# Interface mutations in a minibinder against the CPEB4 RRM domain

The target was an RNA recognition motif (RRM) of human cytoplasmic polyadenylation element-binding protein 4 (CPEB4).

Target sequence: KTIFVGGVPRPLRAVELAMIMDRLYGGVCYAGIDTDPELKYPKGAGRVAFSNQQSYIAAISARFVQLQHGEIDKRVEVKPYVL

Starting minibinder, 86 residues: SPLMPPEAKMTFAQELMEAAESDDPELRAFGKKGILRHAKFLREEGLITPEVIREAAKAMGKSVEEIERIHQRLMEMNAEVAAEMQ

A model of the two together, with the target as the first chain:
Amino acid sequence: KTIFVGGVPRPLRAVELAMIMDRLYGGVCYAGIDTDPELKYPKGAGRVAFSNQQSYIAAISARFVQLQHGEIDKRVEVKPYVL
Amino acid sequence: SPLMPPEAKMTFAQELMEAAESDDPELRAFGKKGILRHAKFLREEGLITPEVIREAAKAMGKSVEEIERIHQRLMEMNAEVAAEMQ
């Protein structure tokens, strides 16, 4: 039950992403931020895993999430993580 | 696992443990809750094996002993947080 989060701002850490998503949907058990050098481009990529189906469905149904933390306030895309 | 690379298992654990000791009460509370969930998730989804530890060490540029300490500390803090919740 893992989602992909596109456009994660560079100063945001995985634990902060996890806290934001947990505040919104609950059930967060893992988060990671992809730092692939080839993709260190205009967008960061994150992954968030939920421990339950309800939290997962709520997140992907929203499609977009407002990441608010400190001075960060950015709307990002949420998709099912596949493959 | 395609869902969680070996180094990510350890990096997220480190960030949770740091959060659990934060001066910010909200981050501290999340860190403690996160430790319980992440430790459970690791048990159920991906066992910490010698291969995982070696791969994490290589990816993170750390010694095997450093990775083992991270894992051991996570287990210790998981037990401490679980006891607090009674």

The site spanned a target helix bearing A14, V15, A18, M19, D22 and R23, and a neighbouring strand bearing C29, Y30 and A31. Other strands contributed T2, R47 and A49, and loops supplied R13, V28, Y81 and L83. All structures and outcomes came from computational prediction, and nothing was measured in the laboratory. Each mutant was made from, and compared with, the best binder so far, called the working design.

## 1. E to A at position 26

Changing E to A at position 26, in the binder's second helix, gave a comparable predicted binder. The glutamate had formed a salt bridge with target R23, whereas alanine only grazed target M19, suggesting that the bridge contributed little.

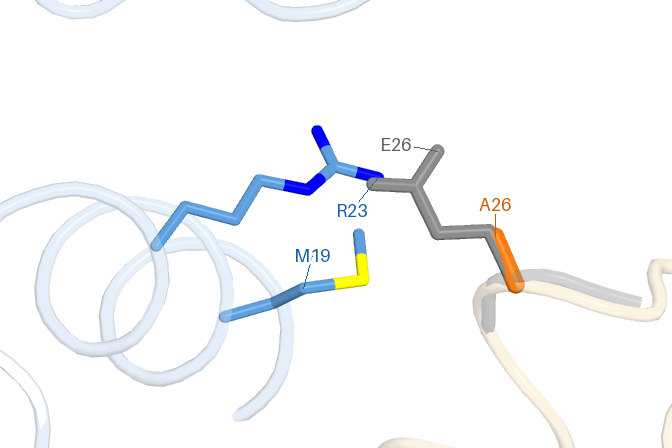
E to A at position 26, with the old side chain in gray, the new in orange, and target M19 and R23 in blue. Here and below, any dashes link polar atoms that lie close in one sampled model; the text goes by what most predictions agree on, which may be fewer bonds.

## 2. E to D at position 26

With E to D at position 26, predicted binding was essentially unchanged. Aspartate, though shorter, preserved the salt bridge to target R23.

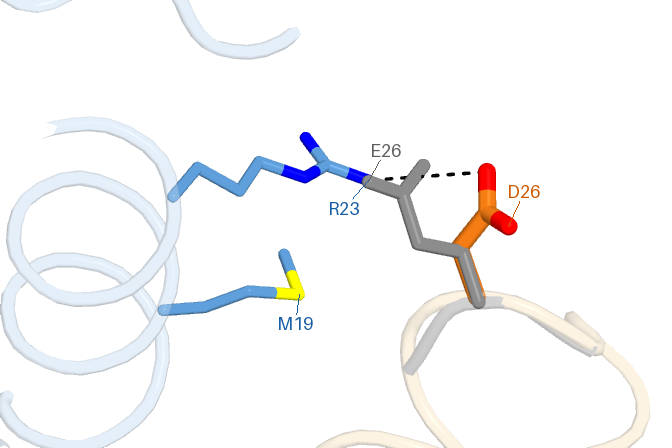
E to D at position 26, beside target M19 and R23.

## 3. E to Y at position 26

The mutation of E to Y at position 26 made neither a better nor a poorer predicted binder. Tyrosine gave up the bridge to target R23 and found no lasting contact. The position appeared permissive, and the working design kept E26.

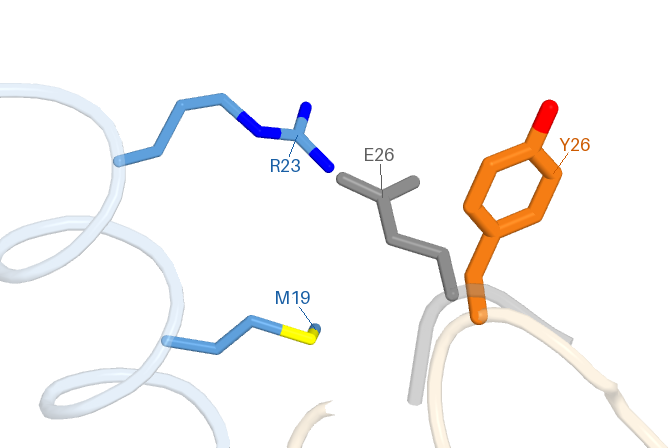
E to Y at position 26, beside target M19 and R23.

## 4. E to L at position 15

Changing E to L at position 15, in the binder's first helix, produced a poorer predicted binder. Glutamate had hydrogen-bonded to the backbone of target A14 and V15; leucine lay against them but could not accept hydrogen bonds. Binder F12 also lost these residues while gaining target C29, and binder L3 lost target Y81.

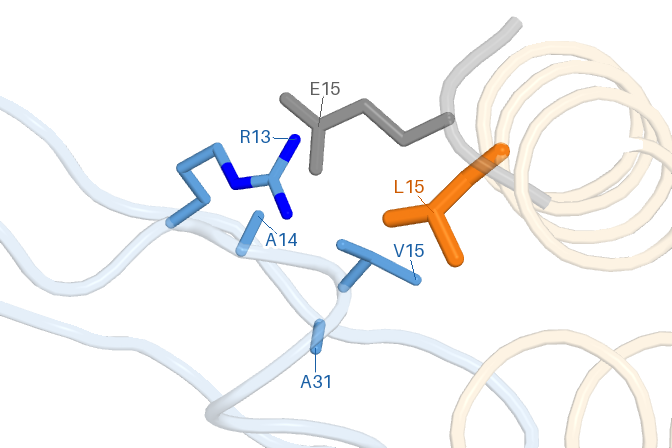
E to L at position 15, with target R13, A14, V15 and A31.

## 5. E to D at position 15

The mutant with E to D at position 15 was a poorer predicted binder. Aspartate touched target V15 and formed a salt bridge with R13, but the backbone hydrogen bonds disappeared, as did binder F12's contacts with target A14 and V15. Charge apparently did not suffice without glutamate's reach.

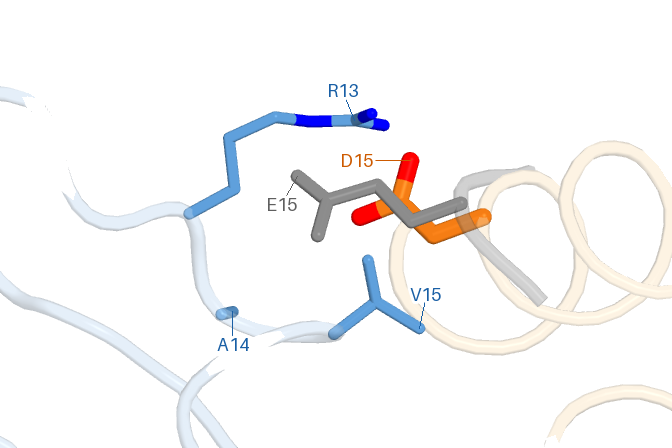
E to D at position 15, with target R13, A14 and V15.

## 6. L to V at position 16

Mutating L to V at position 16, in the first helix, left predicted binding about the same. Both side chains merely brushed target V15, so shortening cost little contact. The binder retained L16.

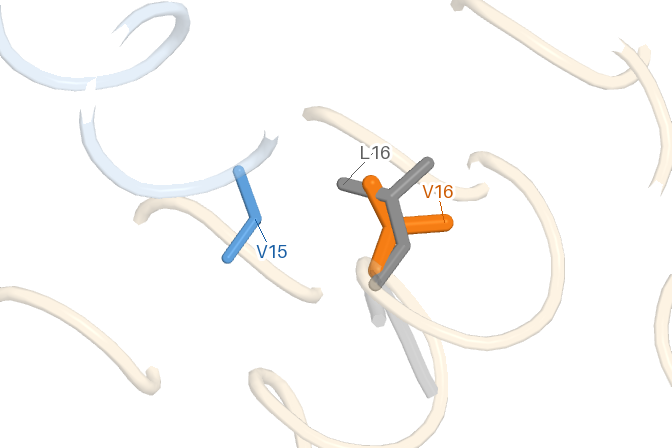
L to V at position 16, near target V15.

## 7. R to I at position 37

The change of R to I at position 37, in the second helix, gave a poorer predicted binder. Arginine had formed a salt bridge with target D22, hydrogen-bonded to the V28 backbone and rested against G27 and C29. Isoleucine held no persistent contact, and neighbouring binder H38 lost its hydrogen bond to the target C29 backbone.

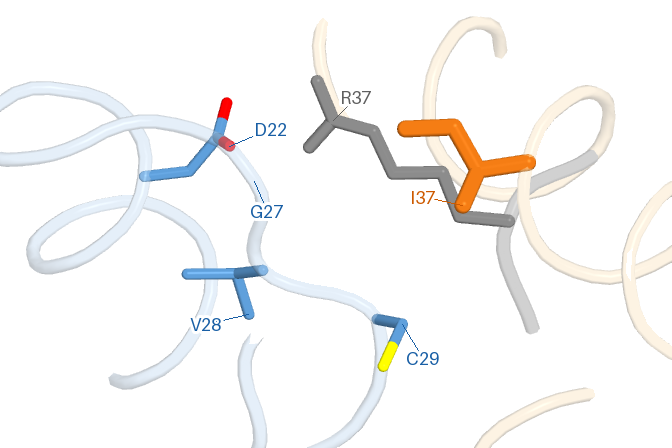
R to I at position 37, with target D22, G27, V28 and C29.

## 8. R to A at position 37

The change of R to A at position 37 gave a better predicted binder, which became the working design. Alanine kept only the packing against target C29 but, unlike isoleucine, left binder H38's hydrogen bond intact. Arginine's polar contacts were thus dispensable, perhaps because a small, helix-favoring residue seated more comfortably against the target strand.

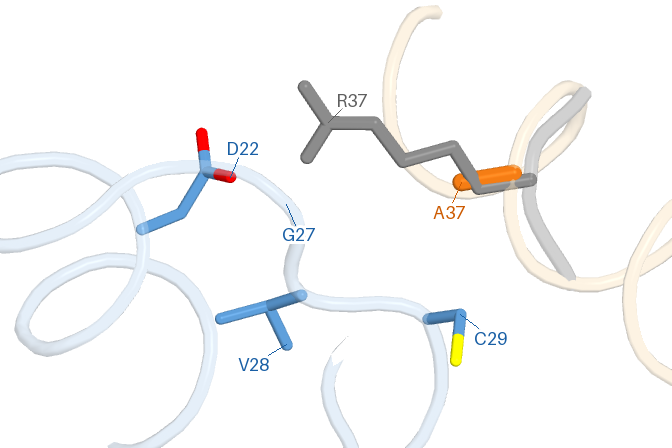
R to A at position 37, with target D22, G27, V28 and C29.

## 9. A to N at position 8

An equivalent predicted binder resulted from A to N at position 8, in the first helix. Asparagine maintained alanine's contact with target Y30 and added G32, while binder E15 reached target R13. The extra contacts brought no evident benefit, and binder A8 stayed.

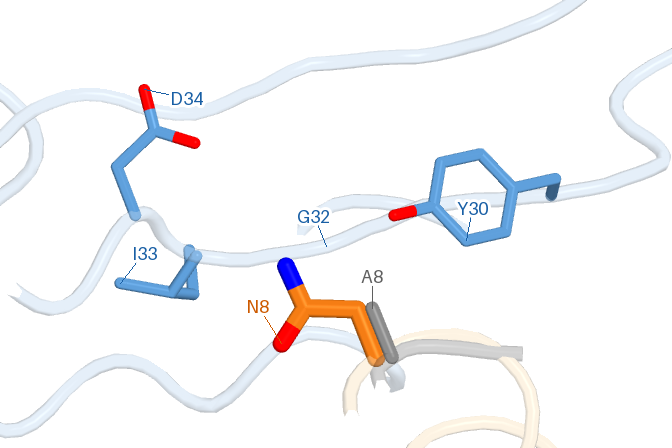
A to N at position 8, with target Y30, G32, I33 and D34.

## 10. E to W at position 15

With E to W at position 15, the mutant was a far poorer predicted binder. It could not be placed reliably on the target, so its contacts were unknown. The bulky indole presumably could neither replace glutamate's hydrogen bonds to target A14 and V15 nor fit in its place.

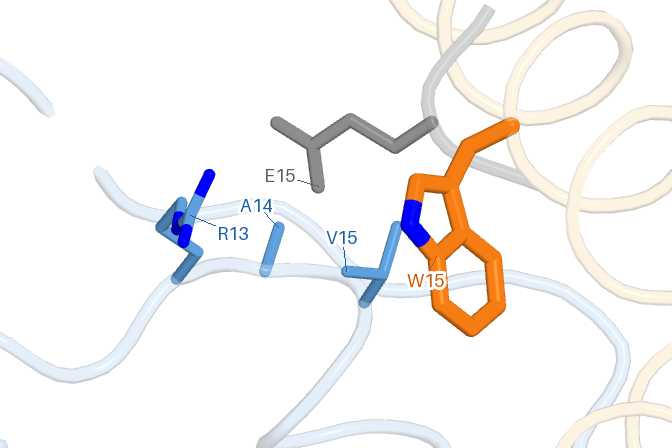
E to W at position 15, with target R13, A14 and V15.

## 11. L to F at position 16

Changing L to F at position 16 yielded a much poorer predicted binder. Leucine had only skimmed target V15, yet phenylalanine left the binding arrangement uncertain. Since valine was tolerated, the larger ring may have crowded the interface or the binder's own helices.

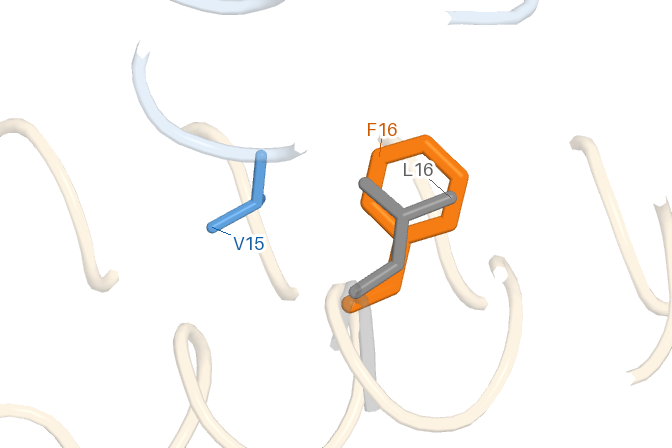
L to F at position 16, near target V15.

## 12. S to R at position 1

The mutation of S to R at position 1, in the binder's N-terminal loop, made a poorer predicted binder. Serine had no stable target partner, while arginine made glancing contact with target L83, and binder K33 gained packing against target D22. These changes did not explain the decline.

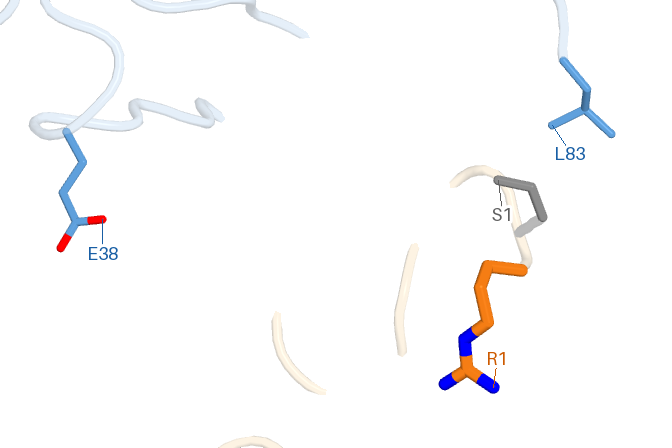
S to R at position 1, with target E38 and L83.

## 13. L to V at position 3

Predicted binding held level after L to V at position 3, in the same loop. Leucine had rested on target Y81; valine touched Y81 and L83, and its backbone hydrogen-bonded to target R47. The mutation was not carried forward.

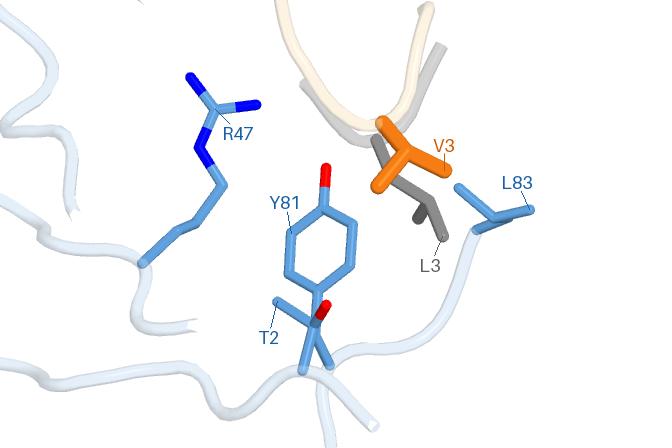
L to V at position 3, with target T2, R47, Y81 and L83.

## 14. A to V at position 37

Mutating A to V at position 37 produced a far poorer predicted binder. Valine, like alanine, touched target C29, but binder F41 lost target Y30, while binder E26 gained target M19. Together with the isoleucine result, this suggested that β-branched side chains, bulky near the backbone and less suited to helices, disturbed neighbouring contacts with the strand.

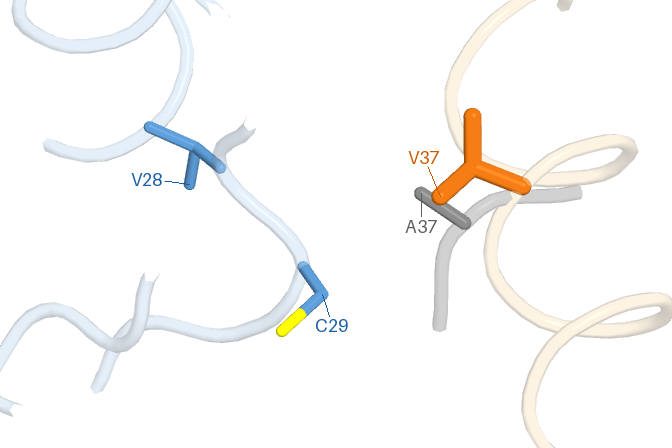
A to V at position 37, with target V28 and C29.

## 15. M to I at position 4

Mutating M to I at position 4, in the N-terminal loop, produced a better predicted binder, and I4 joined A37 in the working design. Both methionine and isoleucine lay against target Y30. Elsewhere, binder L27 gained target V15, and binder E18 lost its salt bridge with target R13. The less flexible isoleucine may have steadied the loop, although the contacts did not establish a cause.

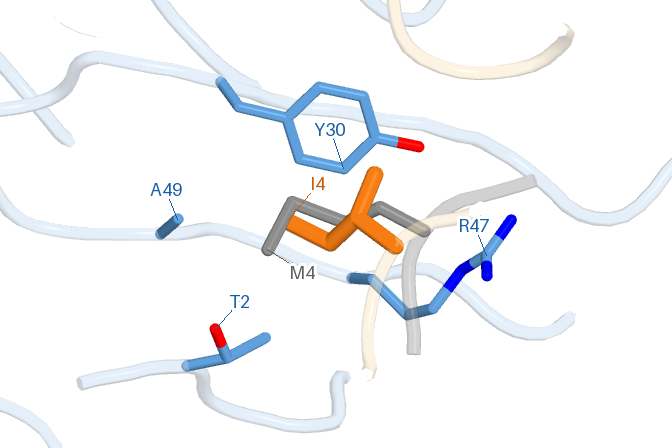
M to I at position 4, with target T2, Y30, R47 and A49.

## 16. F to Y at position 30

The mutant with F to Y at position 30, in the binder's second helix, was a similar predicted binder. Either ring covered target V15, A18, M19 and D22, though with tyrosine, binder E15 no longer packed against target V15. The hydroxyl offered no apparent advantage, and phenylalanine remained.

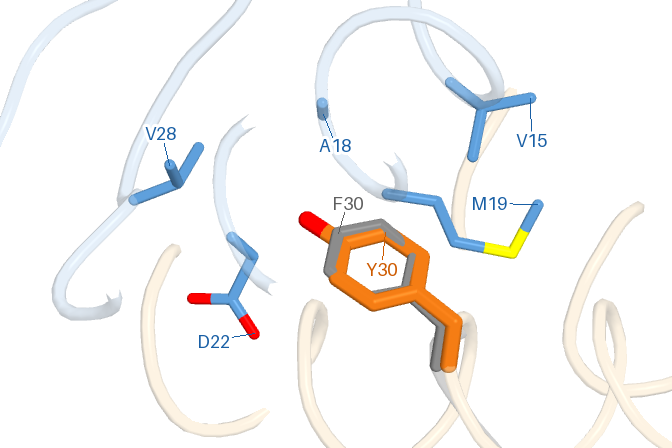
F to Y at position 30, with target V15, A18, M19, D22 and V28.

## 17. F to L at position 30

Changing F to L at position 30 gave a poorer predicted binder. Leucine kept target V15 and M19 but missed A18 and D22, and binder E15 lost its backbone hydrogen bonds and its packing on target V15. A broad aromatic ring probably both covered the target helix and helped keep the binder aligned.

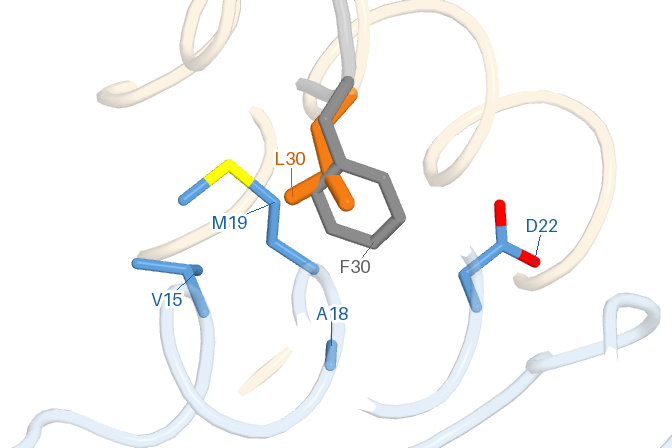
F to L at position 30, with target V15, A18, M19 and D22.

## The final design and the target's preferences

The best design combined R to A at position 37 with M to I at position 4, and was a far better predicted binder than the start, with a confidently modelled interface.

Final sequence: SPLIPPEAKMTFAQELMEAAESDDPELRAFGKKGILAHAKFLREEGLITPEVIREAAKAMGKSVEEIERIHQRLMEMNAEVAAEMQ

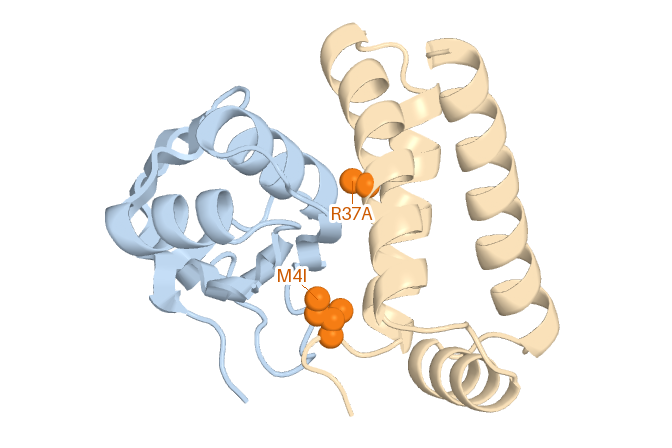
The final complex, with the target in pale blue, the binder in pale orange, and side chains that differ from the start as orange spheres.

Against the target helix, the predictions favored glutamate at binder position 15, long enough to hydrogen-bond to the backbone of target A14 and V15, and an aromatic ring at position 30. Against the strand, they favored alanine at position 37, facing target C29, and isoleucine over methionine at position 4, facing target Y30. Binder F12, L27, K33, H38 and F41 also formed the modelled interface, but were never varied.

Binder positions 3, 8 and 26 tolerated the mutations tried, and added contacts alone did not improve predicted binding. The predictions argued against shortened or hydrophobic side chains at position 15, phenylalanine at 16, leucine at 30, β-branched residues at 37, and arginine at the N terminus.